# Side-chain swaps in an antibody Fv against a PqqD family protein

A helical glutamate, its charge set beside a run of hydrophobic side chains, marked the site on the target, a PqqD family protein from Desulfosporosinus. Every structure and binding effect described here was computed rather than measured.

Target sequence: MTFKIKLKTGFFKTQPYDLILGKGQIILTPLEDNYDRCLVINGEDLQAIWIIIRNVSAELEIMTATNSYIASFTDHTYLEEVSIVLAKEFGRKVILQDEF

Starting Fv: VH: EVKLVESGGGLVQPGGSLKLSCAASGITFDESSMSWVRQTPEKRLEWVAYIGYVFGFKYYPDTVKGRFTISRDNAKNSLYLQMSSLRSEDTAMYYCARAKFDEDYGLFMDVWGAGTTVTVSS VL: DIQMTQSPSSLSASLGGKVTITCKASQDIDNYLAWYQHKPGKGPRLLIQYASTLQPDIPSRFTGSGSGRDYSFSISNLEPEDIAIYYCLQYKNGYTFGGGTQLEIK

The two are predicted to dock like this:
């Protein structure tokens, strides 16, 4: 299942990506045709996925042993569908972080 | 085999409160997202609340936000709608519905109860 | 908010005939559209999901089509049990129902 997100690619920079979930994988595909690369994260390499609720947006922090990826949604309606798919694919590795 | 039964409807004065219940059977309730939808006297359907099952995320339209609270008790296979600050425009038949998620087809309401009537009148 | 405009508000047709109901969204909803049948004393019944996908227990004389903002629902070979109110639902962003169409058969 594919979701449109903004991926943090630098300290002050985000880029549009497709977030593809399924088959025990997270696939991050850049939407803009430049030097950005498709990223594939297998469930075995995944340590945790944090869901972080902001005022009008939500973030996923996808953690592996070597990297951390931050994706943001501008529309909370994707968050429910994303959480259902993430829980189905990755189970207890998916953690909701309450703000406050 | 799936059955949703609403209860708790009745007559209430403006500004009053009422709690609706929905008893579910024949489904895995703790793996089901749930909604409340109402039908007005003009035969319009209006969604009024949603609750997820993974993290219990709750969503409301602006028309009821701050006045209605959806909740669930998975041990009792029960869904609730706490309504407060009721207005005459809240008069409707209230339905409990399961929201089914399909990876190809999205998140839509597939099973409904027969409803319970709420009348808000002086 | 996504608005749904359903037409017509009422219909009358003969047994064995065909009717068509339309829904127009205020913005592109990417086929996230369902069709429901509602009869008095019962809850709404899901007929079609994702614009055109028929539910397993629903007869093939019910059809859905469309894309983008414009969607259609048809019933062919009308039967007496088809007397109901029909609603579309967009579910791309929140939930918005069309205003409904009362079908009568003469």
């Amino acid at each position: 299942m594919t979701f449109k997100i903004k991926l943090k690619t630098g300290f002050f920079k985000t880029q549009p990506y497709d977030l593809i979930l399924g088959k025990g994988q997270i696939i991050l595909t850049p939407l803009e045709d430049n030097y950005d690369r498709c990223l594939v994260i297998n469930g075995e390499d995944l340590q945790a996925i944090w869901i972080i609720i902001r005022n009008v947006s939500a973030e996923l922090e996808i953690m592996t042993a070597t990297n951390s990826y931050i994706a943001s949604f501008t529309d909370h309606t994707y968050l429910e569908e994303v959480s259902i798919v993430l829980a189905k694919e990755f189970g207890r590795k998916v953690i909701l972080q309450d703000e406050f | 085999e799936v059955k949703l039964v609403e209860s708790g409807g009745g007559l209430v004065q403006p500004g009053g409160s009422l709690k609706l219940s929905c008893a579910a059977s024949g489904i895995t309730f703790d793996e089901s997202s749930m909604s409340w939808v109402r039908q007005t006297p003009e035969k319009r359907l209006e969604w009024v609340a949603y609750i997820g099952y993974v993290f219990g995320f709750k969503y409301y339209p602006d028309t009821v936000k701050g006045r209605f609270t959806i909740s669930r008790d998975n041990a009792k296979n029960s869904l609730y709608l706490q309504m407060s600050s009721l207005r005459s425009e809240d008069t409707a038949m209230y339905y409990c519905a399961r929201a089914k998620f399909d990876e190809d087809y999205g998140l839509f309401m597939d099973v409904w109860g027969a409803g319970t009537t709420v009348t808000v009148s002086s | 908010d996504i608005q749904m405009t359903q037409s017509p508000s009422s219909l009358s047709a003969s047994l064995g005939g065909k009717v068509t109901i339309t829904c127009k969204a205020s913005q592109d909803i990417d086929n996230y559209l369902a069709w429901y049948q509602h009869k008095p004393g019962k809850g709404p019944r899901l007929l079609i999901q994702y614009a055109s996908t028929l539910q397993p227990d629903i007869p093939s004389r019910f059809t859905g089509s469309g894309s983008g903002r414009d969607y259609s629902f048809s019933i062919s070979n009308l039967e007496p049990e088809d007397i109901a109110i029909y609603y579309c639902l967009q579910y791309k962003n929140g939930y918005t129902f069309g205003g409904g169409t009362q079908l009568e058969i003469k």

The prefixes H: and L: denote the binder's heavy and light chains, and unprefixed residues belong to the target. Numbering is sequential along each chain. The starting Fv engaged the target mainly through CDR-H2 and CDR-H3, and each step applied several swaps to the running best.

## Step 1. H:Phe57Tyr/H:Phe101Leu/L:Gly94Arg

Introducing H:Phe57Tyr/H:Phe101Leu/L:Gly94Arg gave much looser predicted binding. H:Phe57 had rested against Ile53, Leu79 and Leu96, H:Phe101 had covered Met1, Glu81, Ile84 and Val85, and L:Gly94 had grazed Thr77. The variant could not be placed reliably, so its contacts were unknown. A hydroxyl in one hydrophobic patch and a smaller side chain on the other may both have been costly.

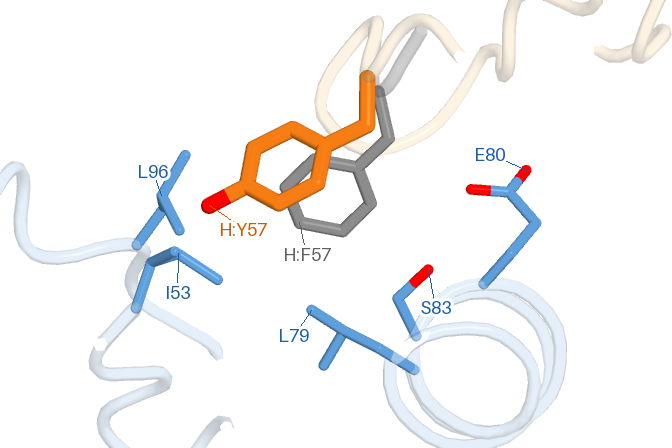
H:Phe57Tyr is overlaid on the earlier pose near Ile53, Leu79 and Leu96, with the old side chain gray, the new one orange and target residues blue. Here and below, any dashes link polar atoms that lie close in one sampled model; the text counts only contacts that most of the models share.

## Step 2. H:Phe57Tyr/H:Tyr59Leu/L:Asn93Ser

When H:Phe57Tyr/H:Tyr59Leu/L:Asn93Ser was introduced, modelled binding was greatly weakened. H:Tyr59 had lain against Glu80, and L:Asn93 had brushed Asp75 and Thr77. No dependable complex emerged. H:Phe57Tyr was common to both losses so far, but was never tested alone.

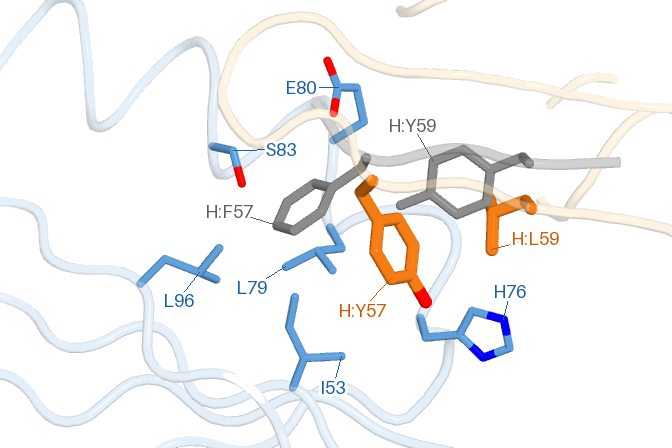
H:Phe57Tyr/H:Tyr59Leu is shown with Ile53, Leu79, Glu80 and Leu96.

## Step 3. H:Tyr50Asn/H:Phe55Glu/H:Phe101Arg/H:Gly106Asp

With H:Tyr50Asn/H:Phe55Glu/H:Phe101Arg/H:Gly106Asp in place, the Fv was predicted to bind far worse. H:Tyr50 had hydrogen-bonded to Glu80, H:Gly106 had skimmed Glu81, and H:Phe55 had nestled among Ile51, Ser83, Val94 and Leu96. The new pose was uncertain. Burying charge is expensive, so charged replacements for two interface phenylalanines probably suited these largely nonpolar surfaces poorly.

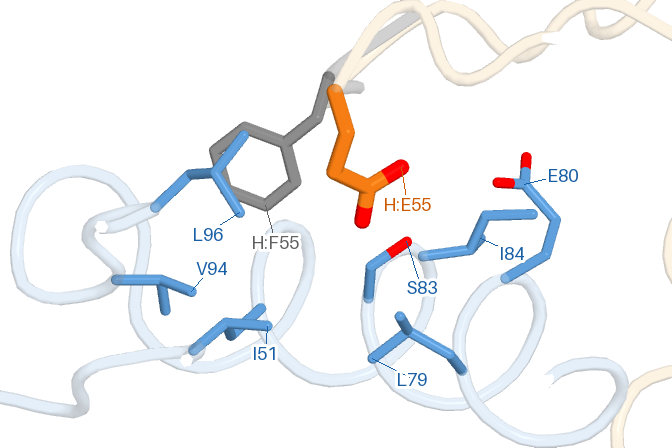
H:Phe55Glu is overlaid on the earlier pose among Ile51, Ser83, Val94 and Leu96.

## Step 4. H:Tyr53Phe/L:Gly94Tyr/L:Tyr95Arg

H:Tyr53Phe/L:Gly94Tyr/L:Tyr95Arg registered as a predicted affinity gain. H:Phe53 kept the packing on Ile84 and added a backbone hydrogen bond to Glu80. In CDR-L3, L:Tyr94 settled against Thr77, and L:Arg95 formed a salt bridge with Glu81 where tyrosine had made no lasting contact. Elsewhere, H:Leu107 reached Glu80 and H:Val54 left Ala87. A cation facing the acidic helix plausibly helped, although its share was not isolated. All three swaps were carried forward.

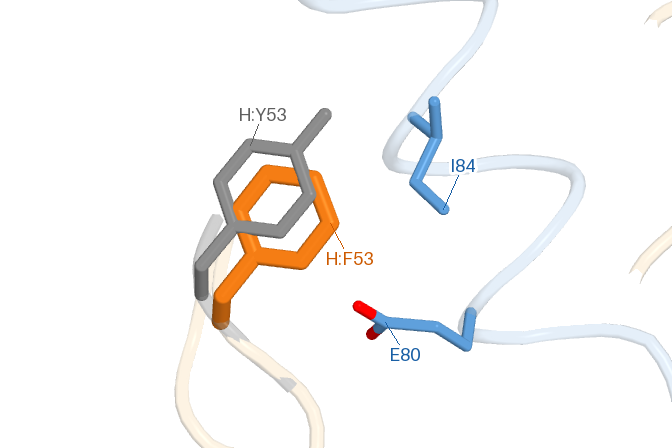
H:Tyr53Phe is shown beside Glu80 and Ile84.

## Step 5. H:Tyr50Thr/L:Asp30Glu/L:Lys92Ile

Relative to the running best, H:Tyr50Thr/L:Asp30Glu/L:Lys92Ile raised computed affinity. H:Thr50 gave up the tyrosine's packing on Glu80, and H:Ser33 lost a hydrogen bond to that residue. H:Tyr59, however, now bonded to both its side chain and backbone and leaned on Leu79. L:Glu30 formed a salt bridge with Lys4, perhaps because it reached farther than aspartate. L:Ile92 lightly touched Tyr78, as the lysine had, and also Thr77, on which L:Tyr94 no longer packed. This variant became the running best.

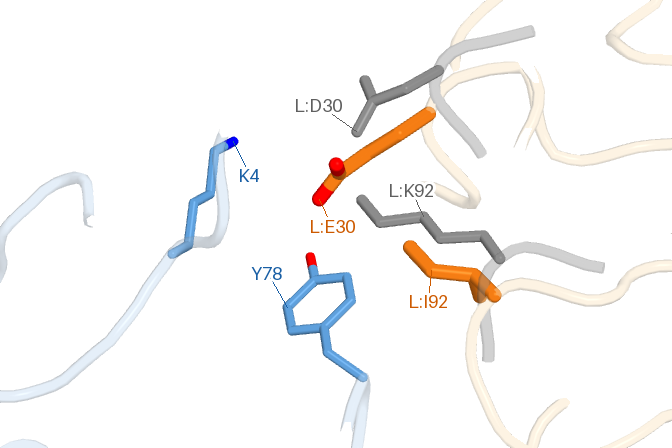
L:Asp30Glu/L:Lys92Ile is shown with Lys4 and Tyr78.

## Step 6. H:Phe55Leu/H:Tyr59Leu/H:Glu103Phe/L:Asn93Gly

After H:Phe55Leu/H:Tyr59Leu/H:Glu103Phe/L:Asn93Gly, binding was expected to be much poorer. H:Leu55 stayed in the hydrophobic patch but fell short of Val94. H:Leu59 met His76 in place of Leu79 and Glu80, H:Phe103 exchanged a salt bridge with Lys88 for packing on Val85 and Lys88, and L:Gly93 lost a hydrogen bond to Thr77. These losses apparently outweighed the contacts recovered by H:Ser33, L:Tyr94 and L:Arg95.

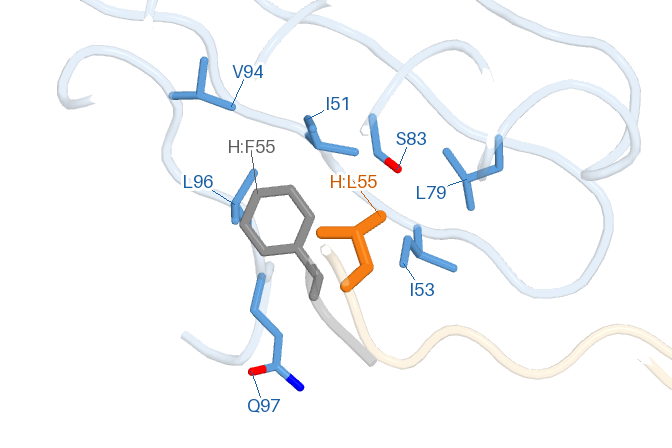
H:Phe55Leu is shown among Ile51, Ser83, Val94 and Leu96.

## Step 7. H:Gly52Leu/H:Glu103Leu/L:Tyr50Asp

Introducing H:Gly52Leu/H:Glu103Leu/L:Tyr50Asp gave looser predicted binding. H:Leu52 pressed on Ile84 where glycine had grazed Glu80, and H:Leu103 traded the Lys88 salt bridge for contact with Met1. Neither L:Tyr50 nor L:Asp50 engaged the target steadily. The pose shifted, drawing H:Phe55 from Ile51 and Ser83 toward Ala87 and Gly91, and this displacement may have caused the loss.

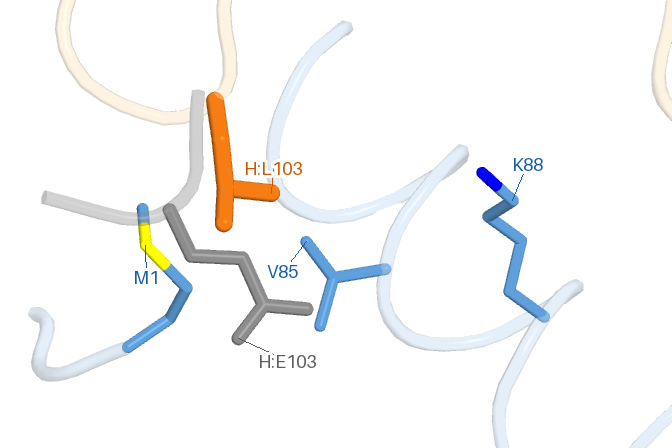
H:Glu103Leu is shown with Met1, Val85 and Lys88.

## Step 8. H:Val54Ile/L:Tyr32Ala/L:Tyr94Ser

When H:Val54Ile/L:Tyr32Ala/L:Tyr94Ser was introduced, modelled binding was sharply weakened. H:Ile54 added Ala87 to the valine's contacts with Ser83 and Ile84. L:Tyr32 had only brushed Met1, and L:Tyr94 Asp75 and His76, so their direct contacts hardly explained a loss this large. The effect may have been indirect, since hydrogen bonds from H:Tyr59 to the Glu80 side chain and from L:Asn93 to Thr77 also disappeared.

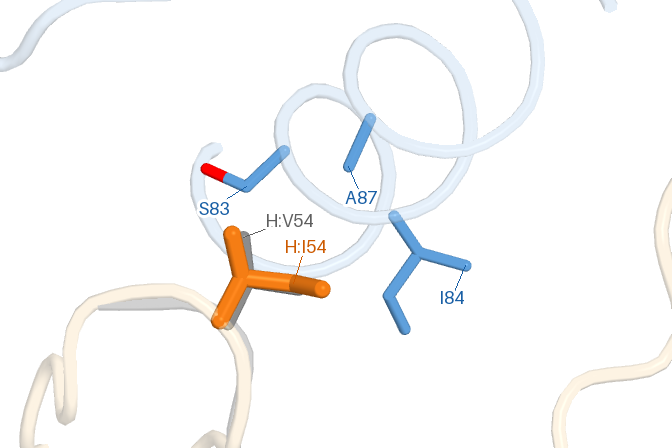
H:Val54Ile is shown beside Ser83, Ile84 and Ala87.

## Step 9. L:Tyr32Asn/L:Asn93Tyr/L:Arg95Pro

With L:Tyr32Asn/L:Asn93Tyr/L:Arg95Pro in place, the Fv was predicted to bind far worse. In the running best, L:Asn93 bonded to Thr77, while L:Tyr32 and L:Arg95 made only glancing contact with Met1 and Glu81, respectively. No trustworthy pose was obtained. Proline removed a positive charge near the acidic helix and could also have distorted CDR-L3.

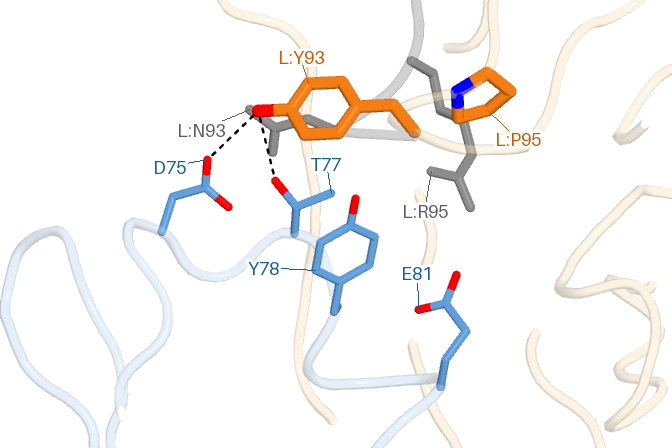
L:Asn93Tyr/L:Arg95Pro is shown with Asp75, Thr77, Tyr78 and Glu81.

## Step 10. H:Phe57Gly/H:Phe101Lys/H:Glu103Val

H:Phe57Gly/H:Phe101Lys/H:Glu103Val registered as a large predicted affinity loss. The swaps removed two packed aromatic rings and the acid paired with Lys88, and the resulting complex was poorly defined. Lysine was probably a poor substitute for H:Phe101 over Ile84 and Val85, consistent with the earlier leucine and arginine variants.

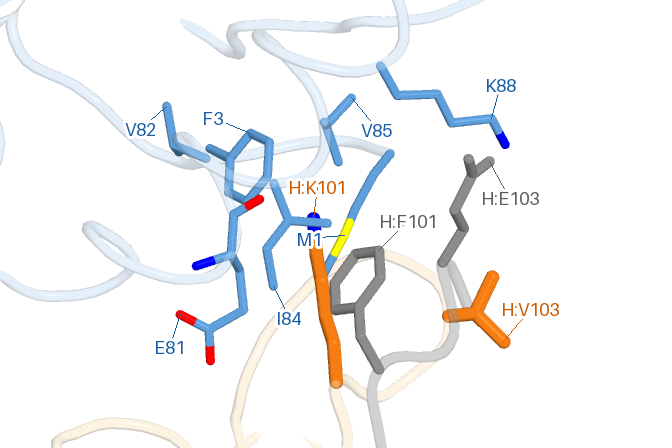
H:Phe101Lys/H:Glu103Val is overlaid on the earlier pose near Met1, Ile84, Val85 and Lys88.

## Step 11. H:Gly52Leu/H:Phe57Ser/H:Tyr59Met/L:Tyr91Arg

Relative to the running best, H:Gly52Leu/H:Phe57Ser/H:Tyr59Met/L:Tyr91Arg raised computed affinity. L:Arg91 formed salt bridges with both Glu80 and Glu81, where tyrosine had lacked a stable partner. H:Leu52 and H:Met59 packed against Glu80, although the hydrogen bonds of H:Tyr59 were gone. H:Ser57 relinquished Ile53, Leu79 and Leu96 and joined H:Met59 on Phe100.

Elsewhere, H:Val54 and H:Phe55 gained Ala87, while H:Glu103 lost Lys88 and L:Asn93 lost its bond to Thr77. Pairing both glutamates may have paid for these losses. H:Gly52Leu had also appeared in the weaker variant of step 7, so it did not ensure a gain. All four swaps were carried forward.

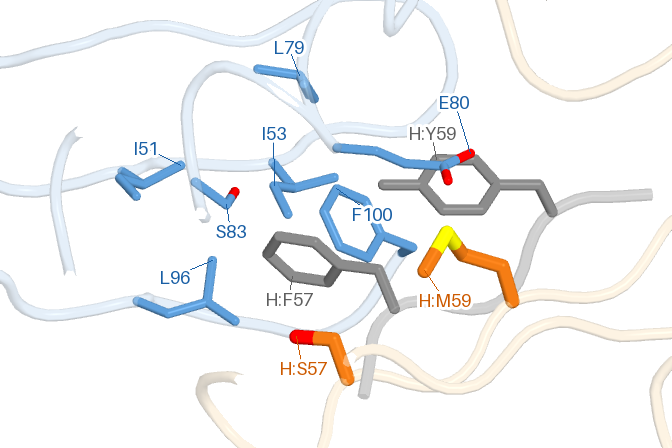
H:Phe57Ser/H:Tyr59Met is shown with Ile53, Leu79, Glu80, Leu96 and Phe100.

## Step 12. H:Ser33Phe/H:Phe53Met/H:Leu107His/L:Ile92His

After H:Ser33Phe/H:Phe53Met/H:Leu107His/L:Ile92His, binding was expected to be much poorer. H:Phe53 and H:Leu107 had both packed on Ile84, with H:Ser33 just in reach of it, and L:Ile92 had lain along Thr77 and Tyr78. The variant had no reliable pose. Crowding near Ile84, or polar rings in place of aliphatic packing, could have been responsible.

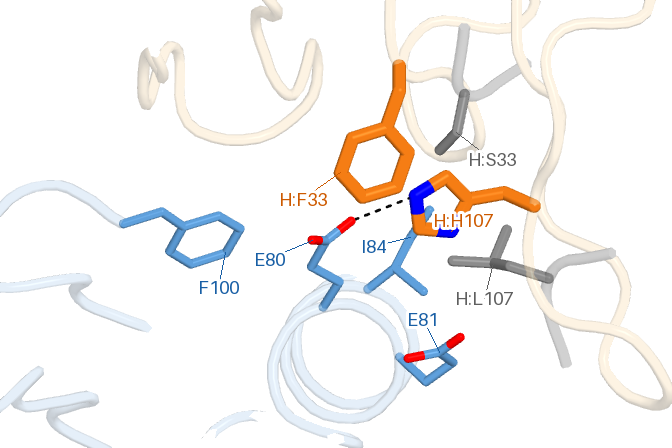
H:Leu107His/H:Ser33Phe is shown with Glu80, Glu81 and Ile84.

## Step 13. H:Ser57Ile/H:Glu103Arg/L:Ile92Thr/L:Tyr94Phe

Introducing H:Ser57Ile/H:Glu103Arg/L:Ile92Thr/L:Tyr94Phe gave much looser predicted binding. H:Ile57 left Phe100 for Ile53 and Leu96, and H:Arg103 merely grazed Met1, as the glutamate had. L:Thr92 lost close packing and the backbone hydrogen bond with Tyr78. L:Phe94 still lay on His76 but, lacking a hydroxyl, no longer bonded to it, and it also lost Phe100. A loosened hold on this target loop seemed the likeliest cause.

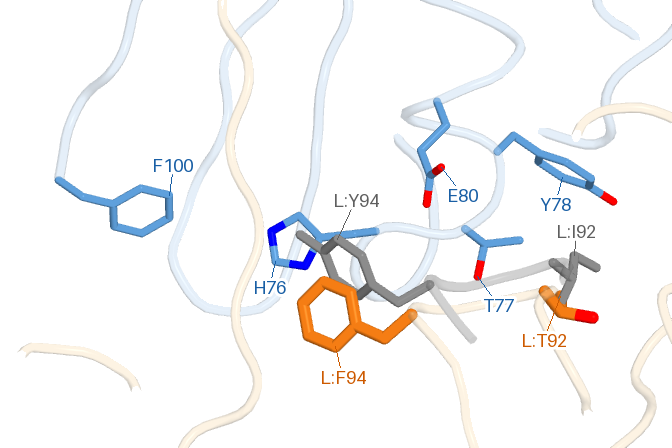
L:Ile92Thr/L:Tyr94Phe is shown with His76, Thr77, Tyr78 and Phe100.

## Step 14. H:Ser33Leu/H:Phe55Leu/L:Glu30Trp/L:Ile92Ser

When H:Ser33Leu/H:Phe55Leu/L:Glu30Trp/L:Ile92Ser was introduced, modelled binding was greatly weakened. H:Leu33 reached Glu80, but H:Leu55 retained only Val94 from the phenylalanine's patch. L:Trp30 skimmed Asp75, whereas the glutamate had packed on Lys4 and Tyr78 and hydrogen-bonded to the latter. L:Ser92 paired with the backbone of Thr77 instead of Tyr78, and L:Tyr32 likewise moved to Thr77, suggesting that the light chain had slipped along the loop.

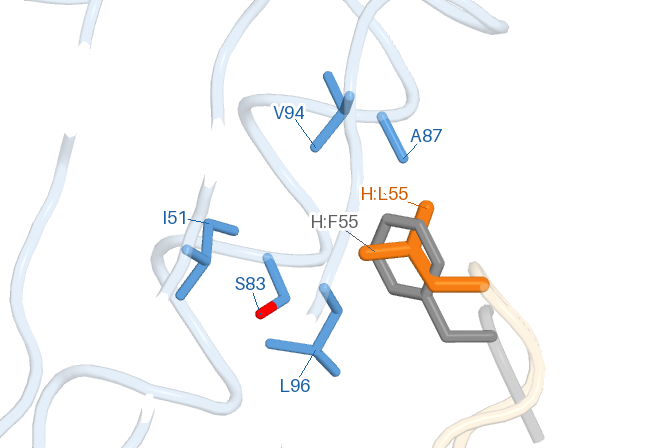
H:Phe55Leu is shown among Ile51, Ser83, Ala87, Val94 and Leu96.

## Step 15. H:Met59Arg/L:Tyr32Lys/L:Arg91His

With H:Met59Arg/L:Tyr32Lys/L:Arg91His in place, the Fv was predicted to bind far worse. H:Arg59 left Glu80 and Phe100 for Ile53. L:His91, shorter than arginine and usually neutral, lost both salt bridges. L:Lys32 paired with Glu81 but gave up packing on Tyr78, so a cation at another position apparently could not offset the combined losses.

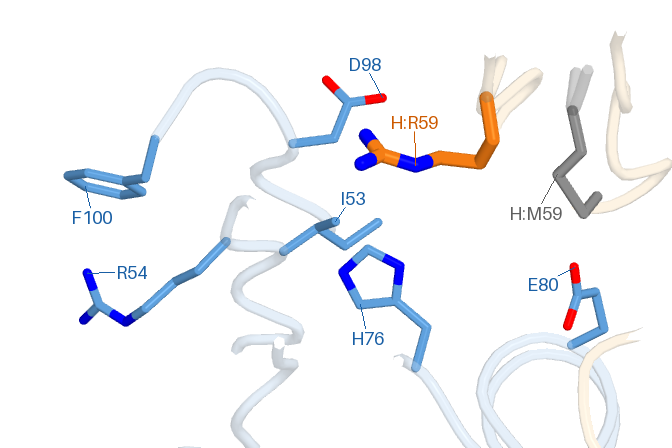
H:Met59Arg is shown with Ile53, Glu80 and Phe100.

## Step 16. H:Ser33His/H:Phe53Asn/H:Asp102Gly

H:Ser33His/H:Phe53Asn/H:Asp102Gly registered as a large predicted affinity loss. Only H:Phe53 had made firm contact, on Ile84, while H:Ser33 and H:Asp102 had brushed Ile84 and Met1, respectively. The binding mode was unresolved. Polar groups around Ile84 or a more flexible CDR-H3 were possible explanations.

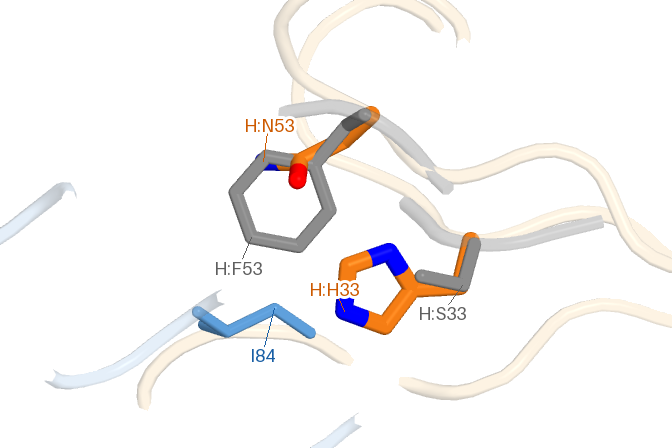
H:Phe53Asn/H:Ser33His is overlaid on the earlier pose beside Ile84.

## Step 17. H:Leu52Val/H:Phe101Trp/H:Leu107Ser/L:Arg95Met

Relative to the running best, H:Leu52Val/H:Phe101Trp/H:Leu107Ser/L:Arg95Met lowered computed affinity. H:Val52 kept Glu80 and added Ile84. H:Trp101 still covered Ile84 and Val85 but exchanged Met1 for Lys88, and both it and H:Ser107 gained hydrogen bonds to Glu81. These seemingly did not repay the lost packing of H:Leu107 on Glu80 and Ile84 and the lost salt bridge from L:Arg95 to Glu80.

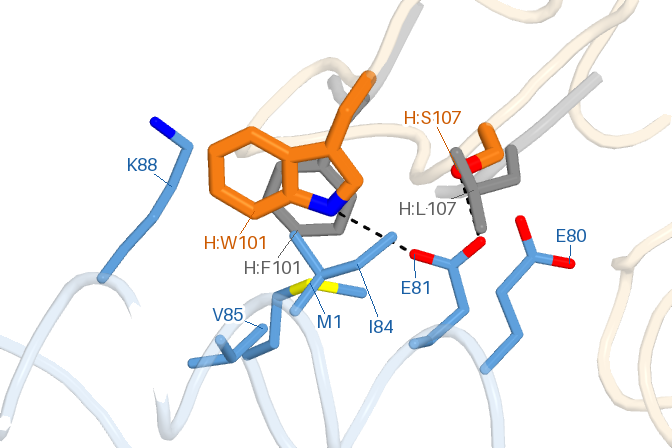
H:Phe101Trp/H:Leu107Ser is shown with Glu80, Glu81, Ile84, Val85 and Lys88.

## Step 18. H:Ser33Leu/L:Ile92Val/L:Arg95Tyr

After H:Ser33Leu/L:Ile92Val/L:Arg95Tyr, binding was expected to be much poorer. The swaps enlarged a residue beside Ile84, trimmed the side chain lying on Thr77 and Tyr78, and removed a cation paired with Glu80. Any of these could have contributed, and no credible pose was available to show the new contacts.

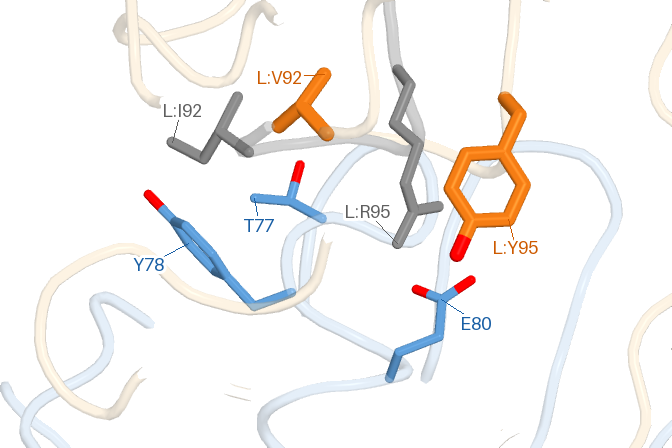
L:Ile92Val/L:Arg95Tyr is shown with Thr77, Tyr78 and Glu80.

## The resulting design

The overall best was the step 11 design, which combined the swaps of steps 4, 5 and 11. It was predicted to bind far better than the starting Fv, and its interface was modelled with confidence.

Final Fv: VH: EVKLVESGGGLVQPGGSLKLSCAASGITFDESSMSWVRQTPEKRLEWVATILFVFGSKMYPDTVKGRFTISRDNAKNSLYLQMSSLRSEDTAMYYCARAKFDEDYGLFMDVWGAGTTVTVSS VL: DIQMTQSPSSLSASLGGKVTITCKASQDIENYLAWYQHKPGKGPRLLIQYASTLQPDIPSRFTGSGSGRDYSFSISNLEPEDIAIYYCLQRINYRTFGGGTQLEIK

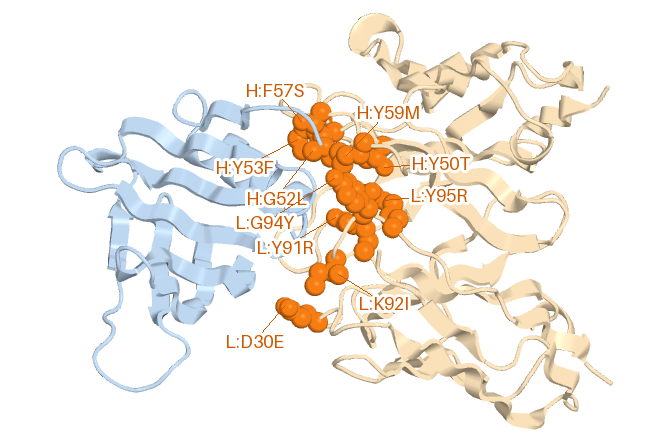
The whole final complex is shown with the target pale blue, the binder pale orange and the side chains changed from the start as orange spheres.

## What the target wanted from a binder

The predictions favored positive charge facing Glu80 and Glu81, supplied by L:Arg91 and L:Arg95, with nonpolar packing alongside. H:Phe55 occupied the patch around Ile51, Val94 and Leu96, while H:Phe53, H:Val54, H:Phe101 and H:Leu107 surrounded Ile84. H:Leu52 and H:Met59 lay against Glu80, and H:Ser57 sufficed beside Phe100.

Along the loop from Asp75 to Tyr78, the predictions favored residues that combined packing with hydrogen bonds: L:Asn93 at Asp75, L:Tyr94 at His76, and L:Glu30 and L:Ile92 (bonding through its backbone) at Tyr78, supported by the ring of L:Tyr32.

They disfavored variants that shrank or charged H:Phe55 or H:Phe101, enlarged H:Ser33, made H:Leu107 or L:Ile92 polar, or replaced L:Tyr32 or either arginine. Because swaps were always made in groups, these preferences for single positions remained inferences.